Mutating a minibinder against PhoB

The target, phosphate regulon transcriptional regulatory protein PhoB from Bacillota: MVRIEAVLRRTASRCGKLTFTGLTIKPAKGEAQVDGAPLELTNFEFRLLHMFMQHPGQILSRTQILDTIYENNEKAVTERTIDVHIKNLREKIKEKTPKDYIQTVRGMGYKFAAN

The starting 77-residue binder: SEFERLAEEFNEFLDEFAERIEKMSASGASRERLDEAYDLLAKYLDAFYMARKGKDEKLLEKYLKELKKDMRRILNQ

Modelled complex:
């Protein structure tokens, strides 16, 4: 488990492709699939998924998510705007697979699943 | 300042938009309509950060006006 997560992060940094337990994205093409089925994601949902896959196993607060995507500050928006996008992303994944990749960590934020 | 007042108002409308989208989803809105609403929310989130980064009050006011118009269109269908 830990070794796979480490390989995932390094592969993403170098070749722009991420694969984990049947979930694959190609950031340069904006393509995503899970268990062989394409995911029809909005641009922002893709950006969220990409960010999560670059930080596997790491709990990210809503503020940390915004800081990562926008690279500057956390003052701009309510946490609800992030929550609604993540909820929709999770629902789209659930339509294709019973696997749970993005987990809510109550009181802390979200985590890309290791299980 | 006027910039900070506009920024606060923008954030309030983004929060309301997100809340209203959740209600649309709970009411069974079509995937196509939901995806358009999520795209608009993301568009204005991007616009907000861009205008704040540049401290561009006129751009922020322009985007706020557009946000209000798009919210009314998508939420009142």
């Amino acid at each position: 488990m830990v070794r796979i997560e480490a390989v995932l992060r390094r592969t993403a940094s170098r070749c722009g492709k991420l694969t984990f337990t049947g979930l694959t994205i190609k950031p340069a093409k904006g393509e995503a699939q899970v268990d062989g089925a394409p995911l029809e994601l909005t641009n922002f949902e893709f950006r969220l998924l990409h960010m999560f896959m670059q930080h596997p196993g790491q709990i990210l607060s809503r503020t940390q998510i915004l800081d990562t995507i926008y690279e500057n500050n956390e003052k701009a928006v309510t946490e609800r705007t992030i929550d609604v996008h993540i909820k929709n992303l999770r629902e789209k994944i659930k339509e294709k697979t019973p696997k749970d990749y993005i987990q809510t960590v109550r009181g802390m934020g979200y985590k890309f699943a290791a299980n | 300042s006027e910039f900070e007042r506009l920024a606060e108002e923008f954030n309030e409308f983004l929060d309301e938009f997100a809340e209203r989208i959740e209600k649309m989803s709970a009411s069974g809105a079509s995937r196509e309509r939901l995806d358009e609403a999520y795209d608009l929310l993301a568009k204005y989130l991007d616009a907000f950060y861009m205008a704040r980064k540049g401290k561009d009050e006129k751009l922020l006011e322009k985007y706020l006006k557009e946000l209000k118009k798009d919210m009314r269109r998508i939420l009142n269908q």

Two binder helices face a target site comprising the patch from Thr42 to Arg47, Tyr70 and the loop after it, and the helix carrying Arg80 through Glu95. All structures and binding outcomes here are computer predictions, not measurements. Mutations are always in the binder, and each design is compared with the parent, the best design so far.

1. Binder Asn11 touches target Val77 and hydrogen-bonds to Thr78's backbone, Ser25 grazes target Glu91, and Leu41 rests against target Thr81 and His85. Is predicted binding preserved in the Asn11Glu + Ser25Ala + Leu41Arg variant? No, it's greatly reduced, and no reliable complex emerges. Burying a charged arginine may be costly, though any of the mutations could be responsible.

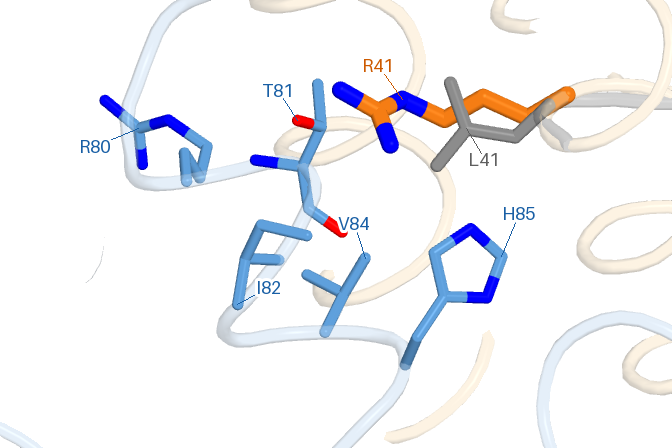
Leu41Arg, overlaid on the parent's pose near Thr81 and His85, with the old side chain gray, the new one orange and target residues blue. In every panel, a dashed line is a polar contact in that particular model; the text goes by what most predictions agree on, which may be fewer bonds.

2. Asp35 forms a salt bridge with target Lys92, Tyr38 lies against target Val84, His85 and Asn88, and Leu45 contacts target Phe44, Tyr70 and Val77. Should Asp35Gln + Tyr38Phe + Leu45Arg be considered a gain-of-binding variant? No, it's predicted to lose binding, and its placement is uncertain. The missing salt bridge or a charge among hydrophobic residues could explain this.

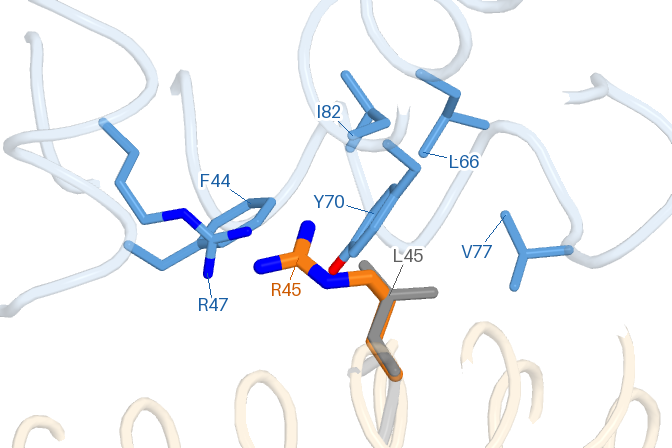
Leu45Arg, overlaid on the parent's pose near target Phe44, Tyr70 and Val77.

3. Leu14 brushes target Val77 and Thr81, Ser25 just reaches target Glu91, and Leu45 meets target Phe44, Tyr70 and Val77. Assume Leu14Gln + Ser25Arg + Leu45Met were introduced. Is binding predicted to drop? No, it's predicted to rise sharply, and this design becomes the parent. Gln14 makes only light contact, Arg25 hydrogen-bonds to target Asn88 and pairs with Glu91, and Met45 additionally reaches target Thr81 and His85. The longer side chains at 25 and 45 plausibly outweigh the loss of Asp15's salt bridge to target Arg80.

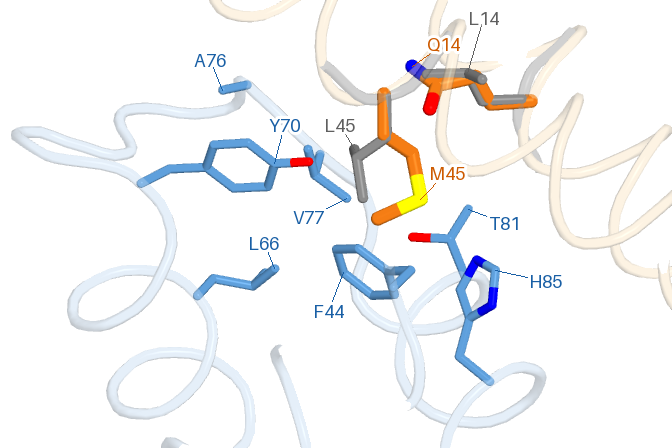
Leu45Met and Leu14Gln with target Phe44, Tyr70, Val77, Thr81 and His85.

4. Ala42 sits against target Phe44. True or false: Ala42Leu weakens predicted binding. True, it becomes much weaker, with no dependable docking. Leucine could suit an aromatic neighbor chemically, so the likely problem is space.

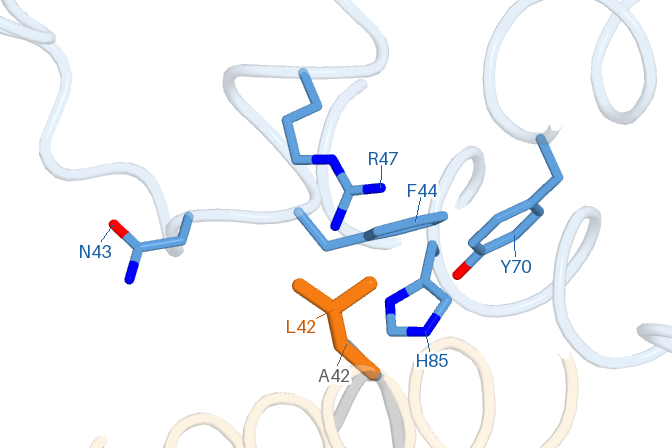
Ala42Leu, overlaid on the parent's pose beside target Phe44.

5. Ala18 nestles against target Arg80, Thr81 and Val84. Is predicted binding preserved in the Ala18Ile variant? No, it's greatly reduced, and the model cannot place the binder with confidence. Isoleucine's bulk probably holds the facing helices apart.

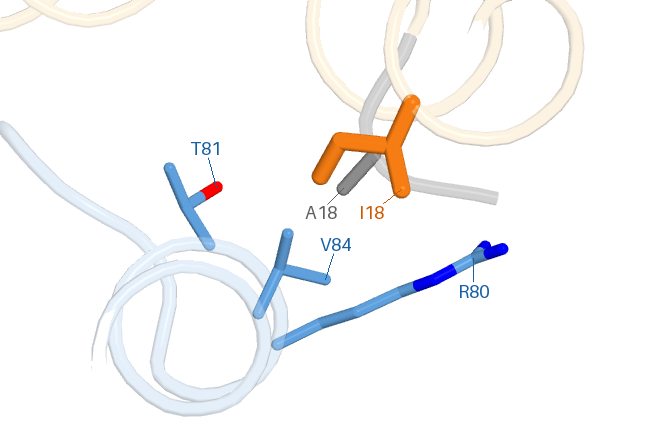
Ala18Ile with target Arg80, Thr81 and Val84.

6. Met45 fills the space among target Phe44, Tyr70, Val77, Thr81 and His85. Should Met45Tyr be considered a gain-of-binding variant? No, the predicted loss is large, leaving no trustworthy complex. A rigid ring with a polar tip probably cannot fit where flexible methionine does.

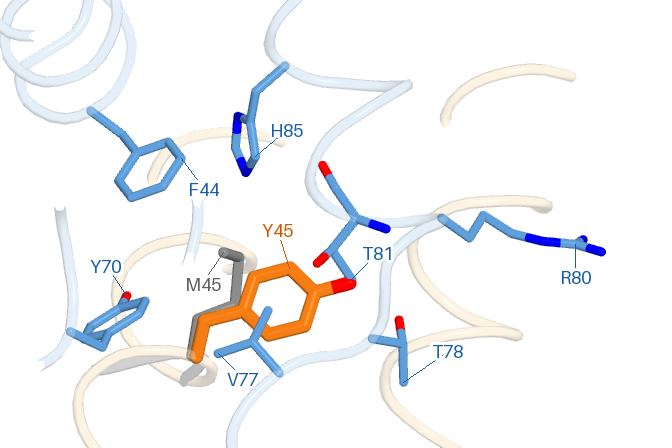
Met45Tyr, overlaid on the parent's pose near target Phe44, Tyr70 and His85.

7. Arg25 engages target Asn88 and Glu91, Asp35 pairs with target Lys92, and Leu41 contacts target Thr81 and His85. Assume Arg25Tyr + Asp35Thr + Leu41Ser were introduced. Is binding predicted to drop? Yes, steeply, and the binding mode is unresolved. Salt bridges and hydrophobic packing are given up together, so their separate costs are unknown.

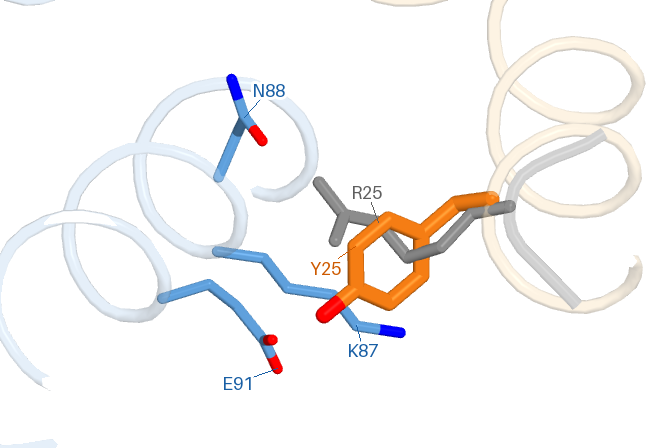
Arg25Tyr, overlaid on the parent's pose near target Lys87, Asn88 and Glu91.

8. Ile21 has no consistent target contact, Glu22 touches target Val84, and Asp35 lies near both Lys92 and Glu45 of the target. True or false: Ile21Leu + Glu22Lys + Asp35Glu weakens predicted binding. True, it becomes far weaker, without a reliable pose. Lys22 may be repelled by target Arg80 and Lys87, or the longer Glu35 by Glu45.

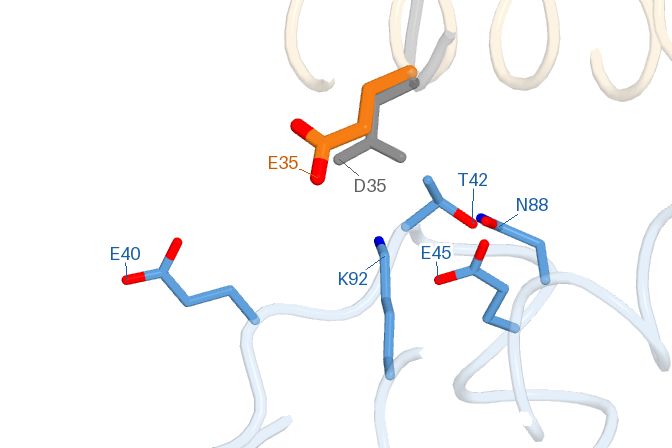
Asp35Glu, overlaid on the parent's pose near target Thr42, Glu45 and Lys92.

9. Asp15 hydrogen-bonds to target Thr78, Asp35 pairs with target Lys92, and Arg52 touches target Ala76 and hydrogen-bonds to Glu74's backbone. Is predicted binding preserved in the Asp15Thr + Asp35Ala + Arg52Glu variant? No, it's severely reduced, and the docking is uncertain. Among several possible causes, glutamate cannot donate arginine's hydrogen bond and brings negative charge toward Glu74.

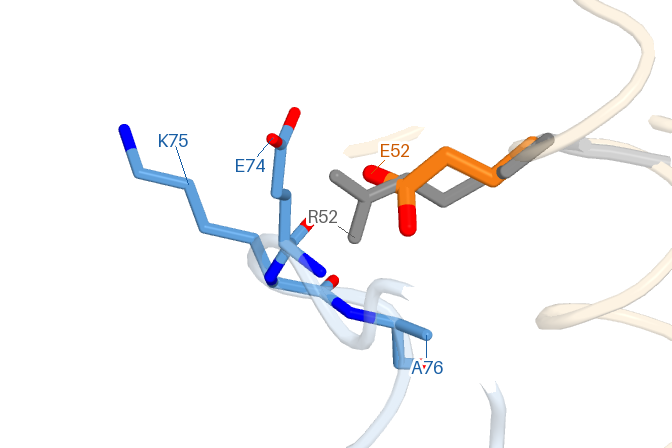
Arg52Glu, overlaid on the parent's pose near target Glu74, Lys75 and Ala76.

10. Glu19 skims target Arg80, while Ala42 and Met45 both touch target Phe44. Should Glu19Lys + Ala42Asp + Met45Phe be considered a gain-of-binding variant? No, predicted binding falls heavily, and no convincing complex forms. Crowding at 42 or 45 would echo designs 4 and 6, but the charge changes may also matter.

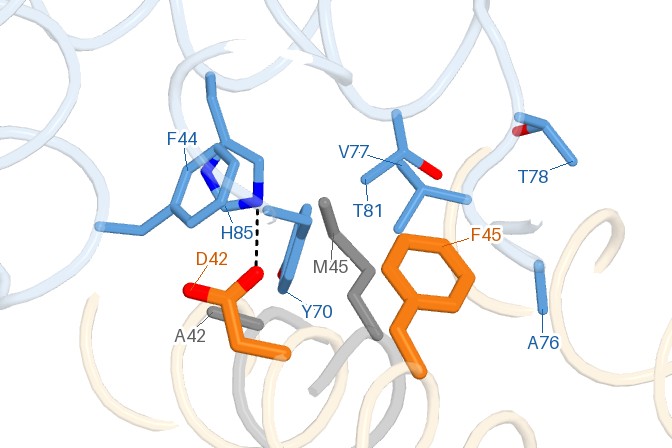
Met45Phe and Ala42Asp with target Phe44, Tyr70, Val77 and His85.

11. Gln14 lightly touches target Ala76 and Thr81, while Asp46 pairs with target Arg47 and hydrogen-bonds to Tyr70. Assume Gln14Thr + Asp46Val were introduced. Is binding predicted to drop? Yes, by a wide margin, with no dependable pose. Valine can make neither of aspartate's polar bonds, which makes it the likelier culprit.

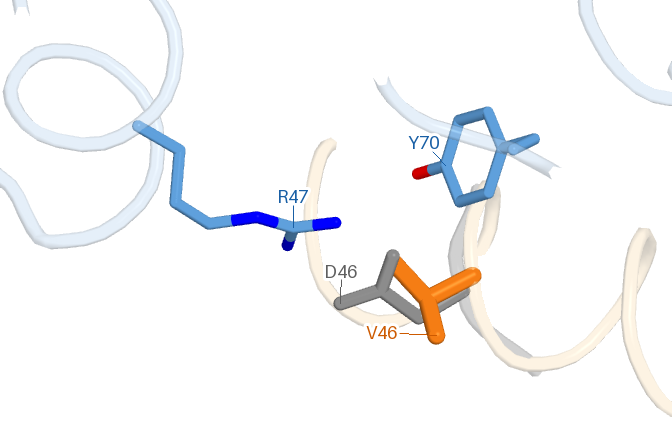
Asp46Val, overlaid on the parent's pose near target Arg47 and Tyr70.

12. Met45 spans the target pocket from Tyr70 to His85. True or false: Met45Leu weakens predicted binding. True, it becomes weaker. Leucine keeps target Phe44, Tyr70, Val77 and Thr81 but loses His85. This isolated reversal suggests that methionine's reach supplied part of design 3's gain.

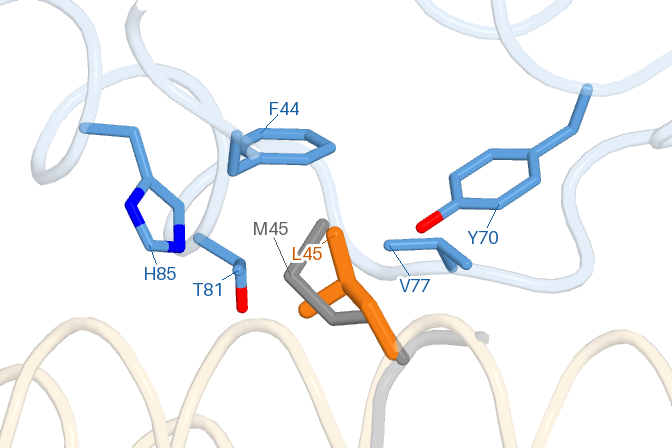
Met45Leu with target Phe44, Tyr70, Val77, Thr81 and His85.

13. Asp35 contacts target Thr42 and Lys92, and Tyr38 covers target Val84, His85 and Asn88. Is predicted binding preserved in the Asp35Glu + Tyr38Trp variant? No, it's greatly reduced, and the binder's position is unclear. Both side chains grow, so either might crowd the interface.

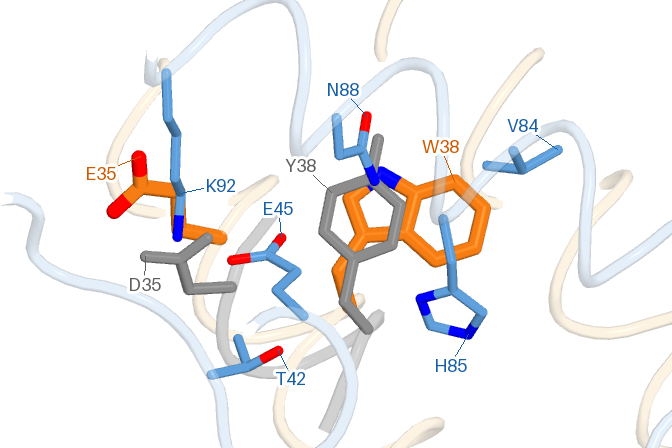
Tyr38Trp and Asp35Glu with target Glu45, His85, Asn88 and Lys92.

14. Asn11 now rests against target Thr78. Should Asn11Lys be considered a gain-of-binding variant? Yes, it's predicted to gain binding and becomes the parent. Lys11 touches the same threonine, so the contacts do not explain the improvement.

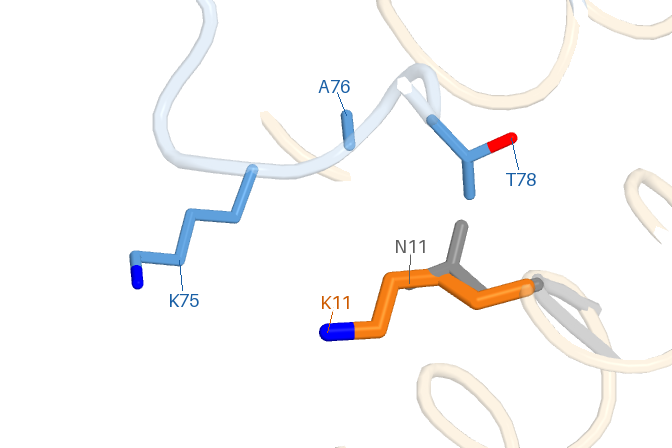
Asn11Lys with target Lys75, Ala76 and Thr78.

15. Tyr38 leans on target Val84, His85 and Asn88, and Arg52 on target Ala76. Assume Tyr38Ser + Arg52Lys were introduced. Is binding predicted to drop? No, it's predicted to rise, and both mutations pass into the new parent. Ser38 hydrogen-bonds to Asn88, while Lys52 keeps Ala76 and hydrogen-bonds to the backbone of target Glu74. Binder Ile21 and Arg25 gain contacts with Val84, although Ala18 loses that contact and Leu41 loses His85. Removing the ring may let the helices settle differently, but neither mutation is tested alone.

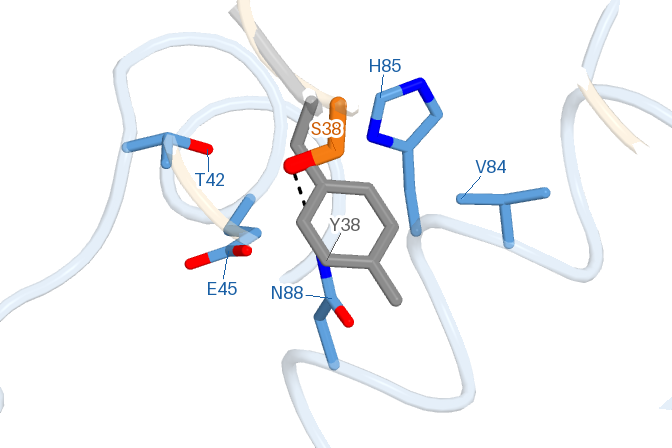
Tyr38Ser with target Val84, His85 and Asn88.

16. Ala42 still faces target Phe44. True or false: Ala42Lys weakens predicted binding. True, it becomes much weaker, with no credible docking. Leucine, aspartate and lysine differ chemically but are all larger than alanine, pointing to a size limit.

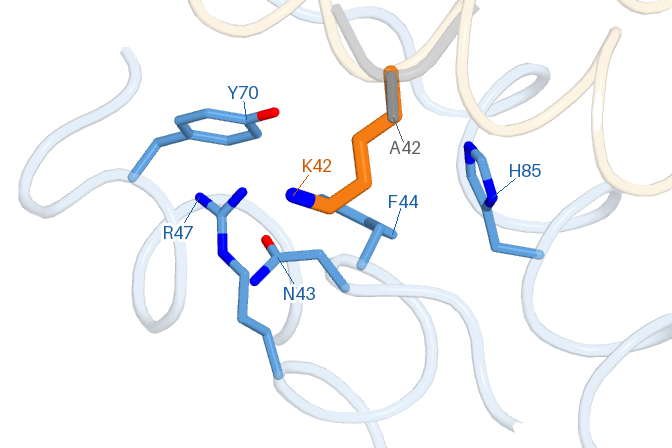
Ala42Lys, overlaid on the parent's pose near target Phe44 and Arg47.

17. Gln14 now hydrogen-bonds to the backbone of target Ala76, Leu41 contacts target Thr81 and Val84, and Met45 occupies the pocket beside target Phe44. Is predicted binding preserved in the Gln14Asn + Leu41Phe + Met45Val variant? No, it's sharply reduced, and the pose is unreliable. Asparagine and valine may fall short of their partners, while phenylalanine may be too bulky.

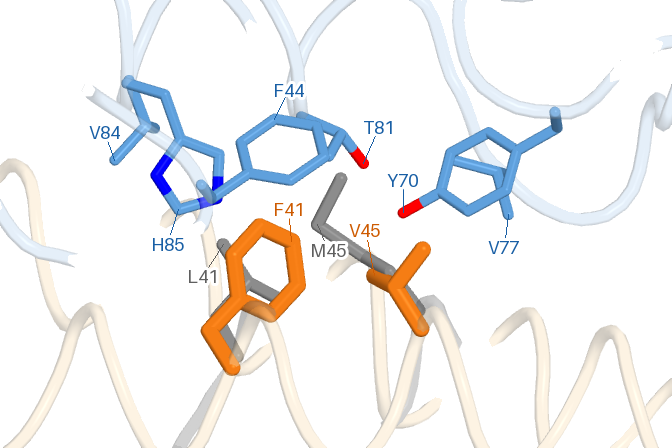
Met45Val and Leu41Phe with target Phe44, Thr81, Val84 and His85.

18. Ala18 touches target Arg80 and Thr81, while Glu22 contacts target Val84 and pairs with Lys87. Should Ala18Tyr + Glu22Gln be considered a gain-of-binding variant? No, it's predicted to lose a great deal. Tyr18 adds contact with Val84, but Gln22 only grazes that residue and loses the salt bridge. Binder Arg25 also loses its hydrogen bond to Val84's backbone, and binder Arg31 its contacts with target Glu91 and Lys92. The ring may wedge the helices apart, consistent with design 5, though the lost charge could contribute.

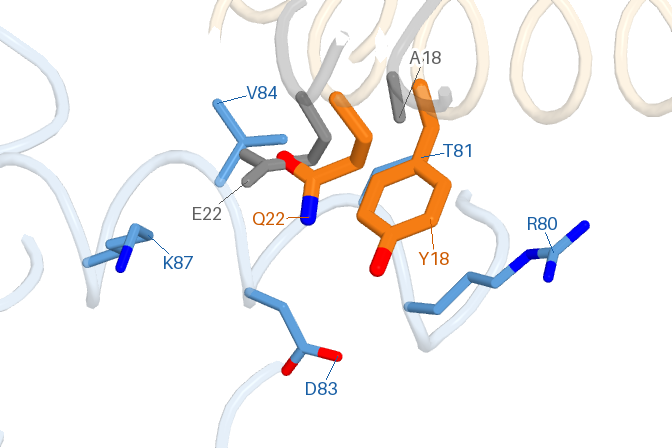
Ala18Tyr and Glu22Gln with target Arg80, Thr81, Val84 and Lys87.

The best overall is design 15, carrying Asn11Lys + Leu14Gln + Ser25Arg + Tyr38Ser + Leu45Met + Arg52Lys. Its interface is confidently modeled, and its predicted binding is far better than the starting binder's.

Its sequence: SEFERLAEEFKEFQDEFAERIEKMRASGASRERLDEASDLLAKYMDAFYMAKKGKDEKLLEKYLKELKKDMRRILNQ

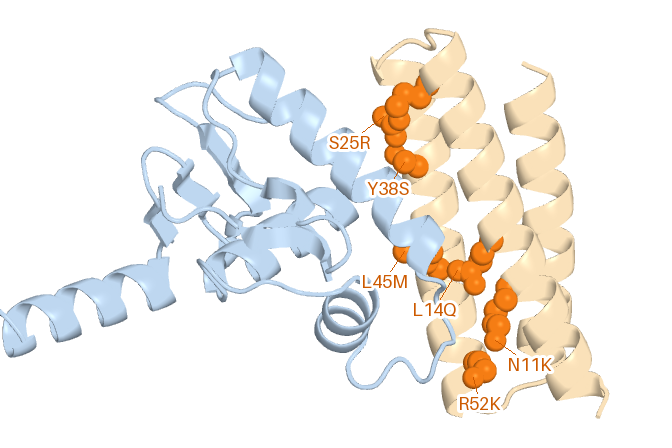
The final complex, with the target pale blue, the binder pale orange and side chains that differ from the start as orange spheres.

The predictions favor a close-fitting center: flexible, hydrophobic methionine at binder position 45, reaching from target Phe44 and Tyr70 to His85, and small alanines at 18 and 42. Lysine is preferred to asparagine at 11, for unclear reasons.

The remaining preferences rest on contacts and combined mutations, so they are less certain. Leu41 supplies hydrophobic packing against target Thr81 and Val84. Charges complement the target, with binder Arg25 and Arg31 facing Glu91, Glu22 facing Lys87, Asp35 facing Lys92, and Asp46 facing Arg47. Hydrogen bonds run from binder Ser38 to target Asn88, and from binder Gln14, Asp15 and Lys52 to the target loop. The predictions argue against added bulk at 18 or 42, rings or shorter side chains at 45, and giving up the salt bridges around this center.